The target is a STAS domain-containing protein from an unclassified Picosynechococcus: MDINQQAVILRPNYTLVAPNLDGFWRSLHRAINDELSQEILVDLQQVEFIDSAAAVVLSQGTKLAEAHGKRLGCCGINSQVRMVLELTQMEQFVRIFENEAEFFTQTSQLFAA

The starting binder is a nanobody, numbered sequentially along its chain: QVQLQESGGGLVQAGGSLRLSCAASGSTEGINVMGWYRQAPGKQRELVAAITSGGSTNYANSVKGRFTISRDNAANTVYLQMNSLKPEDTAVYYCNVRKRETPVVERAYWGQGTQVTVSS

Computed backbone of the complex, before any changes:
């Protein structure tokens, strides 16, 4: 049980919209299936806009990660991204953190092991 | 794969100093950020200090002026010089290394931790 924990951080540097969601989904799916990582962070600080399909993909990624026993979160969202998450009602399914440091402060389970 | 070896922890009196080291080995190309988090019993893990490959640093407010982070890029080793230690600095200190794998994918690695205990 003594393992080196790893996390995968996805930092898309493009707008997350339907034309490029297949590539993003493949990267996210690969991160979720990665045998060495237990945490996935989607850092959206370089993403100025998402559409409703992207919000659904983030929610689906969160559910898939949980099914694999992994923690997935998002950080760095701007007001437009937050608005789309709220309008699609996905903000209650997507775990949102202010930044990378906050995401990593939420790993107190490692201490209990 | 990146392997992290931490060292330098221990027991020290309040006001004393310790120096932590963390050496990264294995597939070390692309390491862009190295740093330290700490976790005291019953508390959340918190960022202590981080340093980029270019030398830019970031410190938690609680350690500014007392702790200094530095790195040796050729040795892929990060150091934390901890001066004027206080009992509230008592924690397990974890090395954290971030490696860029593609233009948009990074991986974070965590050390197993080294105990720092500051007695009053």
């Amino acid at each position: 049980m003594d393992i080196n924990q790893q996390a995968v951080i996805l930092r898309p540097n493009y707008t997350l919209v339907a034309p490029n969601l297949d590539g993003f989904w493949r990267s996210l799916h690969r991160a979720i299936n990665d045998e060495l990582s237990q945490e996935i962070l989607v850092d959206l600080q370089q993403v100025e806009f998402i559409d409703s399909a992207a919000a659904v993909v983030l929610s689906q990624g969160t559910k898939l990660a949980e099914a694999h026993g992994k923690r997935l979160g998002c950080c760095g969202i701007n007001s437009q991204v937050r608005m789309v998450l709220e309008l699609t009602q996905m903000e209650q399914f997507v775990r949102i953190f202010e930044n990378e440091a906050e995401f990593f402060t939420q790993t107190s389970q490692l201490f209990a092991a | 794969q990146v392997q992290l070896q931490e060292s330098g922890g221990g027991l020290v009196q309040a006001g004393g100093s310790l120096r932590l080291s963390c050496a990264a080995s294995g597939s070390t190309e692309g390491i862009n950020v190295m740093g330290w988090y700490r976790q005291a019993p019953g508390k959340q893990r918190e960022l202590v200090a981080a340093i980029t490959s270019g030398g830019s640093t970031n410190y938690a407010n609680s350690v500014k002026g007392r702790f200094t982070i530095s790195r040796d890029n050729a040795a892929n080793t990060v150091y934390l010089q901890m001066n004027s230690l206080k009992p509230e600095d008592t924690a397990v200190y974890y090395c954290n290394v971030r490696k860029r794998e593609t233009p948009v994918v990074e991986r974070a690695y965590w050390g197993q931790g080294t105990q720092v205990t500051v007695s009053s």

All structures and outcomes here come from computed predictions of the interface, not from measurements.

## Step 1: R98W/E106G

Is the R98W/E106G variant a stronger binder than the parent sequence?

Prediction: No, far weaker. In the parent's CDR3 loop, Arg98 forms a salt bridge with target Glu100, and Glu106 forms one with target Arg11. The mutations remove both charges, which may be why the variant cannot be placed reliably.

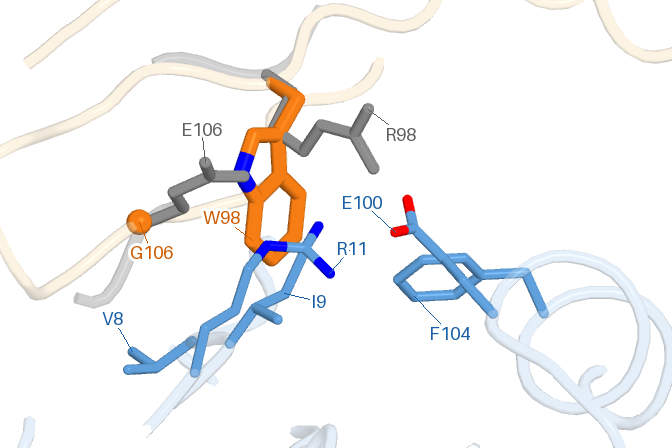
R98W/E106G overlaid on the parent's pose near target Arg11 and Glu100, with old side chains gray, new ones orange and target residues blue. Dashes in these pictures mark polar contacts in a single prediction; the text counts only contacts that most of the models share.

## Step 2: R98K/A108T

What verdict would you give R98K/A108T for binding the target?

Prediction: Unfavourable; binding goes down. Lys98 keeps the salt bridge but loses its packing against target Ile9 and Glu100. Thr108 touches Ile9 and adds a hydrogen bond to target Ala7, while binder Tyr37 leaves target Phe104. The lost packing may outweigh the gains.

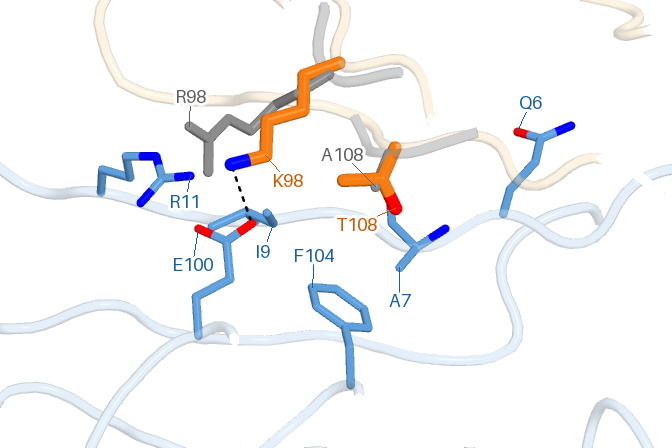
R98K/A108T near target Ala7, Ile9 and Glu100.

## Step 3: V105I/E106L

Would V105I/E106L bind any differently from the parent sequence?

Prediction: No, essentially no differently, so the parent stays. The pose shifts, however. Binder residue 105 moves from target Leu10 to Gln6 and Val8, and residue 106 switches backbone partners from target Ile9 to Ala7. Leu106's contact with target Phe104 may offset the lost salt bridge.

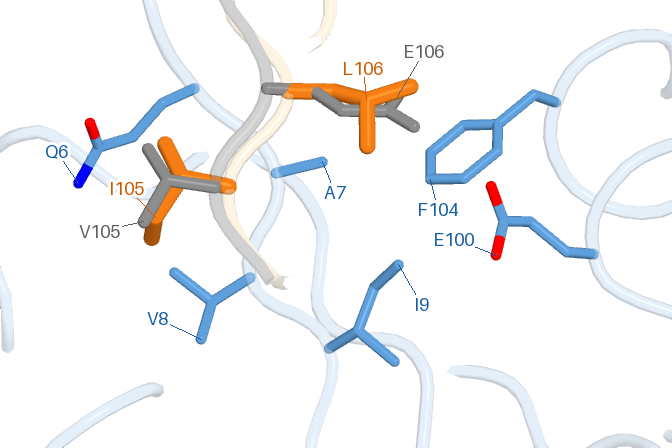
V105I/E106L near target Val8 and Phe104, with the parent overlaid on the new pose.

## Step 4: V105M/E106I

With V105M/E106I in the binder, would the complex be more or less stable?

Prediction: Less stable. Met105 reaches target Val8 as well as Leu10, but Ile106 cannot pair with target Arg11, which now has positive binder Arg100 nearby. Poorer charge matching may contribute, as may binder Arg45's lost hydrogen bond to target Phe104.

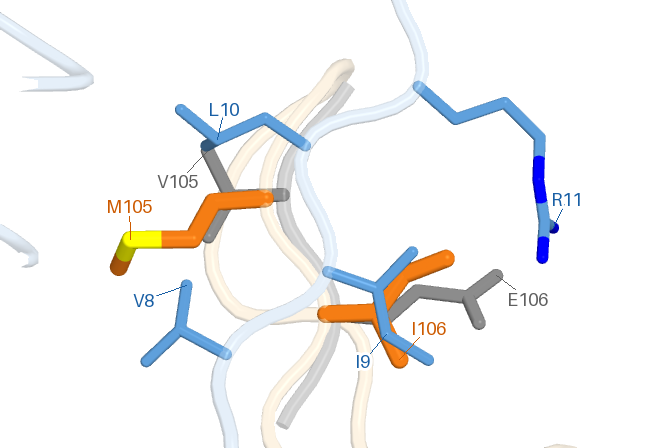
V105M/E106I beside target Val8 through Arg11.

## Step 5: R107S/Y109F

Should you expect R107S/Y109F to boost binding?

Prediction: No, expect a decline. Ser107 gives up arginine's salt bridge to target Asp34 and hydrogen bond to target Gln6, which also loses its bond to binder Gln1. Phe109 rests against Gln6 as tyrosine does, making R107S the likelier cause.

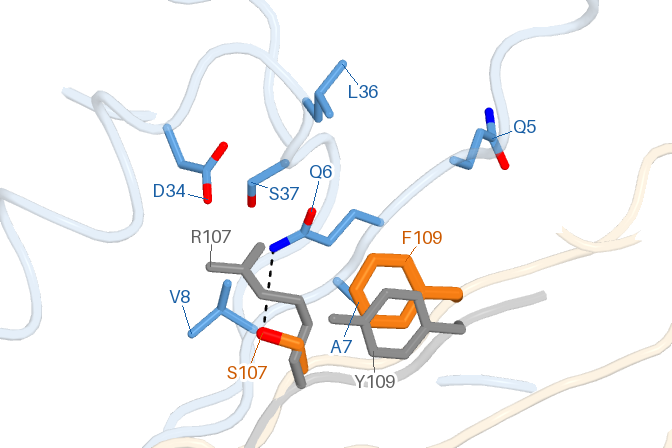
R107S/Y109F near target Gln6 and Asp34.

## Step 6: V104K

Which better describes V104K: a stronger binder than the parent sequence, or a weaker one?

Prediction: A weaker one. Lys104 retains the backbone hydrogen bond to target Arg11 but loses valine's packing against Arg11 and Pro12. A long, positive side chain probably sits poorly beside that arginine.

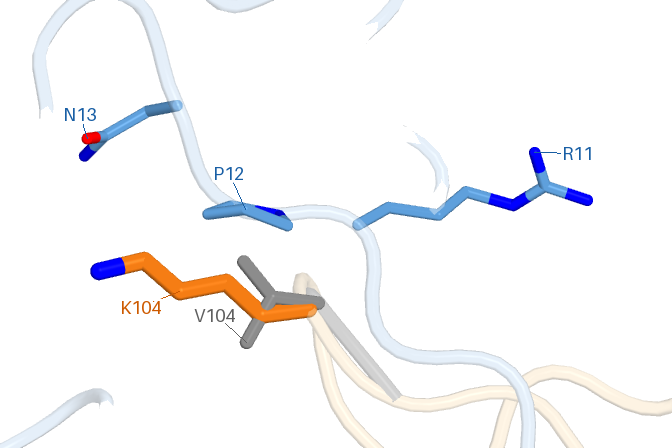
V104K beside target Arg11, Pro12 and Asn13.

## Step 7: R98P/R107P

Is the R98P/R107P variant a stronger binder than the parent sequence?

Prediction: No, far weaker, with no dependable binding orientation. The arginines that pair with target Glu100 and Asp34 are both gone. Proline also restricts the backbone and may distort CDR3 where it runs along the target's strand.

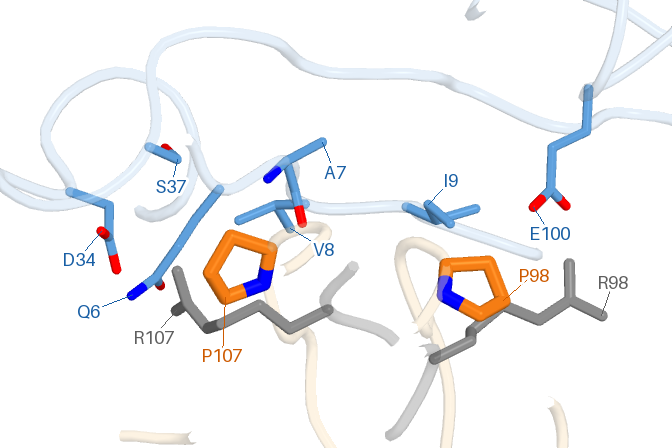
R98P/R107P overlaid on the parent's pose near target Asp34 and Glu100.

## Step 8: P103E/V104T

What is your verdict on P103E/V104T?

Prediction: Favourable; binding goes up. Pro103 has no consistent partner, whereas Glu103 hydrogen-bonds to target Asn13. Thr104, shaped much like valine, preserves the contacts with target Arg11 and Pro12. The added bond plausibly explains the gain, though neither mutation is tested alone. This variant becomes the parent sequence.

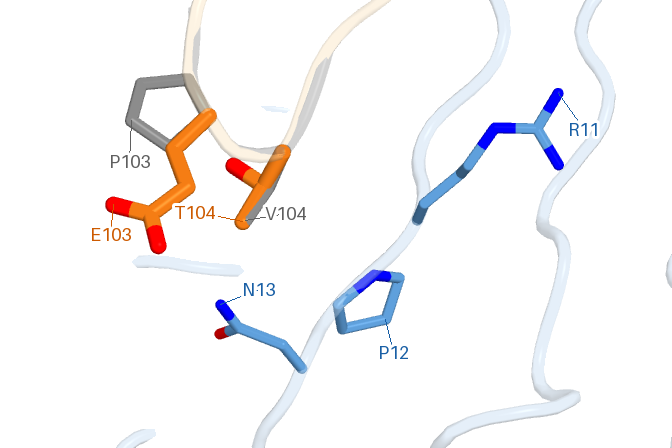
P103E/V104T beside target Arg11, Pro12 and Asn13.

## Step 9: V105P/Y109D

Would V105P/Y109D bind any differently from the parent sequence?

Prediction: Yes, much more weakly, and its placement is uncertain. The parent's Val105 and Tyr109 lie against target Leu10 and Gln6, respectively. Proline may disturb the paired backbones, and a small, charged aspartate is probably a poor substitute for an aromatic ring.

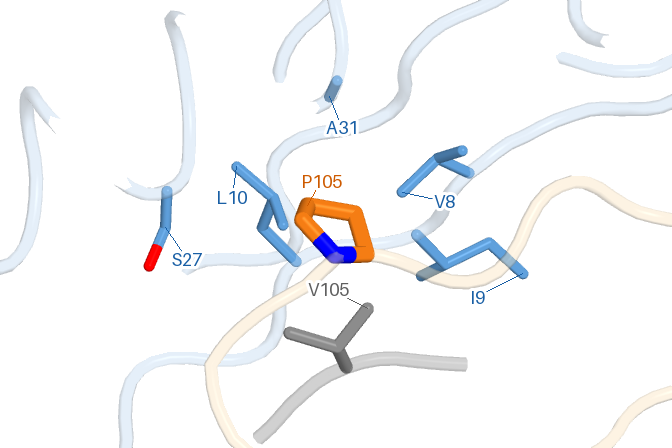
V105P overlaid on the parent's pose near target Val8 and Leu10.

## Step 10: T104I/R107Q

Would T104I/R107Q make the complex more or less stable?

Prediction: Much less stable. Ile104 adds contact with target Tyr14, but neutral Gln107 only grazes target Gln6 and Asp34. Binder Glu103 also loses its hydrogen bond, and Val105 and Glu106 their packing, suggesting that the loop loosens more widely.

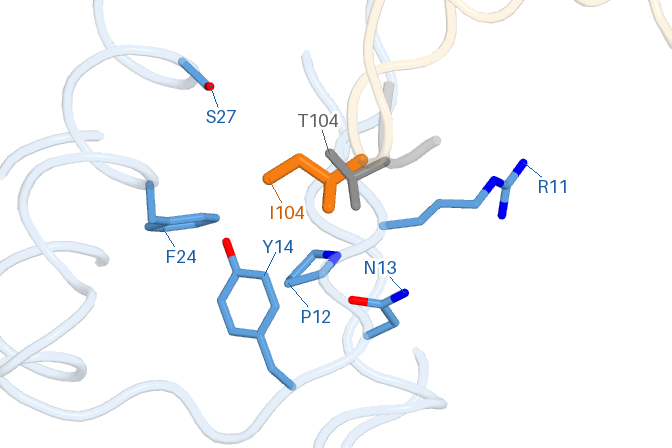
T104I near target Arg11, Pro12 and Tyr14.

## Step 11: R107D

Should you expect R107D to boost binding?

Prediction: No, expect a steep decline, with no reliable bound arrangement. Aspartate replaces the positive partner of target Asp34, probably turning attraction into repulsion. This single mutation shows that binder position 107 matters in its own right.

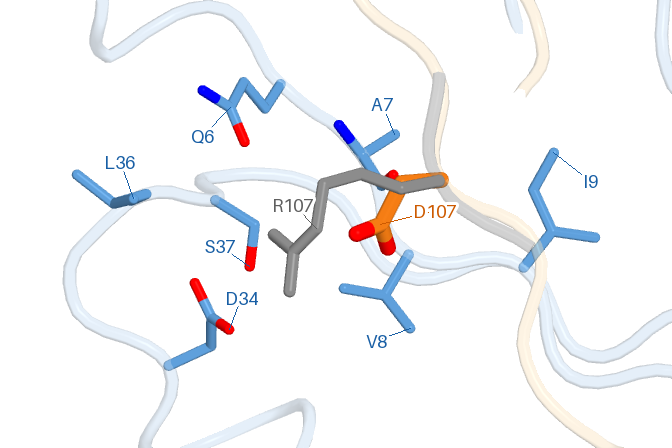
R107D overlaid on the parent's pose near target Gln6 and Asp34.

## Step 12: E106I/Y109H

Is E106I/Y109H better described as a stronger or a weaker binder than the parent sequence?

Prediction: A weaker one. In a changed pose, Ile106 bonds to the backbone of target Ala7 and touches target Ile9, Glu100 and Phe104. This apparently cannot make up for the lost salt bridge to target Arg11 and His109's lack of lasting contact.

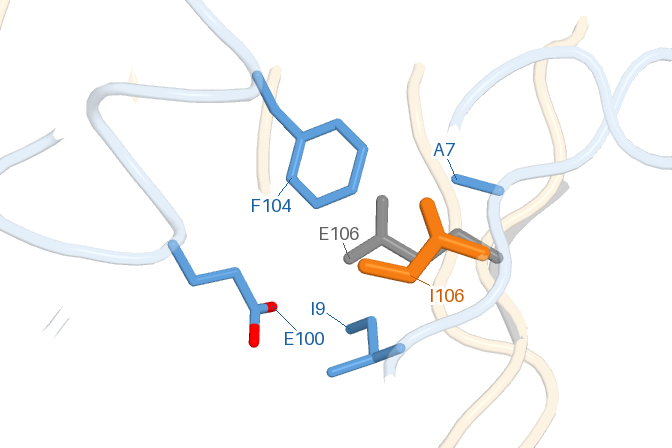
E106I near target Ala7, Ile9 and Phe104, with the parent overlaid on the new pose.

## Step 13: A108Y

Is the A108Y variant a stronger binder than the parent sequence?

Prediction: No, weaker. Tyr108 keeps the backbone bond to target Ala7, adds packing against target Ala7, Ile9, Glu100 and Phe104, and hydrogen-bonds to Glu100. These gains do not explain the result; crowding by the ring is one possibility.

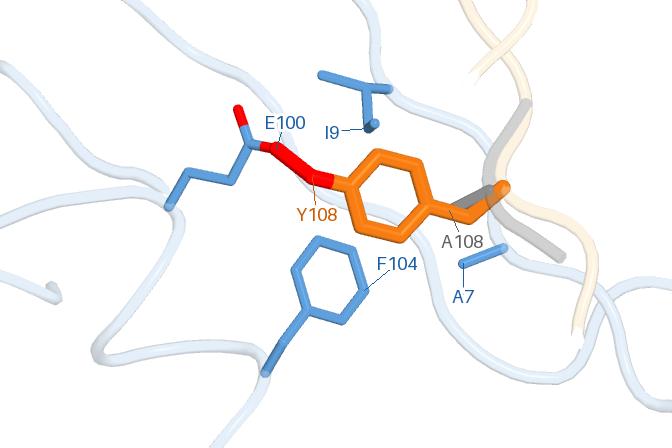
A108Y among target Ala7, Ile9, Glu100 and Phe104.

## Step 14: T104N

What verdict would you give T104N?

Prediction: Neutral; binding is flat. Asn104 keeps the backbone pairing and the contact with target Pro12, trading packing against target Arg11 for hydrogen bonds to its backbone and to target Asn13. The exchange seems to balance out, and Thr104 stays.

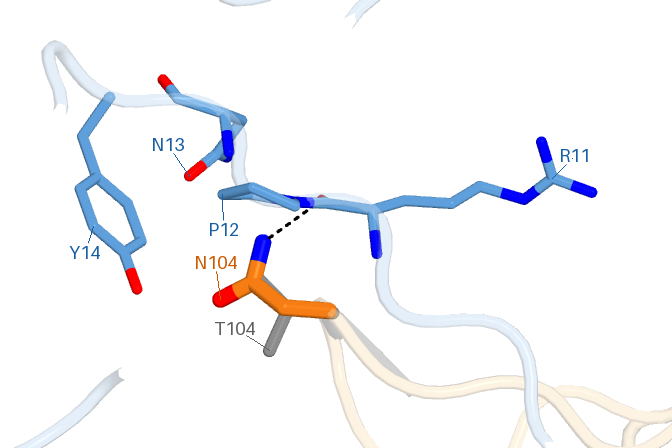
T104N beside target Arg11, Pro12 and Asn13.

## Step 15: R98K/E106D

Would R98K/E106D bind any differently from the parent sequence?

Prediction: Yes, more strongly. Both salt bridges survive with shorter side chains. Lys98 avoids arginine's close approach to positive target Arg11, and Asp106 adds packing against target Ile9. Less repulsion and a snugger fit may both help, though step 2 suggests that lysine's effect depends on its neighbours. Both mutations enter the parent sequence.

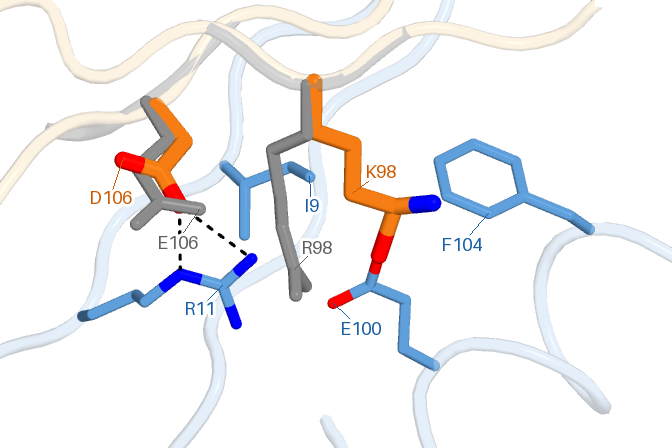
R98K/E106D near target Ile9, Arg11 and Glu100.

## Step 16: K98I

With K98I in the binder, would the complex be more or less stable?

Prediction: More stable. Ile98 gives up the salt bridge to target Glu100 but stays against target Ile9, and binder Ala108 now meets target Phe104. A branched hydrophobic side chain may suit this patch better than a charge that is costly to bury. K98I is kept.

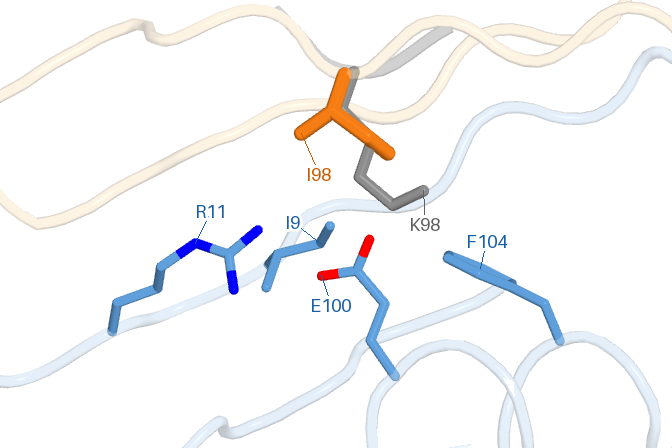
K98I near target Ile9, Glu100 and Phe104.

## What the target wants

The best design carries R98I/P103E/V104T/E106D and is predicted to bind far better than the start, with a confidently modelled interface: QVQLQESGGGLVQAGGSLRLSCAASGSTEGINVMGWYRQAPGKQRELVAAITSGGSTNYANSVKGRFTISRDNAANTVYLQMNSLKPEDTAVYYCNVIKRETETVDRAYWGQGTQVTVSS

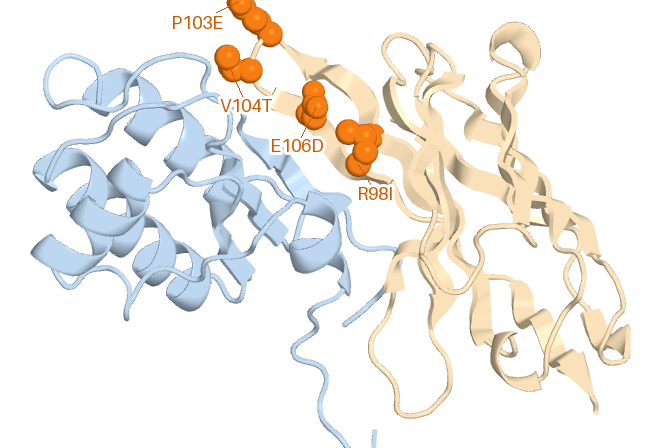
The whole final complex, with the target pale blue, the binder pale orange and side chains that differ from the start as orange spheres.

The predictions favour a CDR3 lying along the target's strand, with binder residues 104, 106 and 108 making backbone hydrogen bonds to target Arg11, Ile9 and Ala7. Two salt bridges support it: binder Arg107 with target Asp34, and binder Asp106 with target Arg11. Every variant lacking Arg107 fares worse, and those without an acid at 106 at best break even.

Elsewhere in the binder, they favour isoleucine at 98 against target Ile9, glutamate at 103 reaching target Asn13, threonine or asparagine at 104, and a small alanine at 108. Binder Val105 and Tyr109 cover target Leu10 and Gln6, while the framework aromatics Tyr37 and Trp110 meet target Phe104.

The predictions argue against lysine at binder position 104, aspartate at 107 and tyrosine at 108. New prolines or glycine in CDR3 also look risky, though they appear only in paired mutations. Extra contacts alone do not ensure better predicted binding.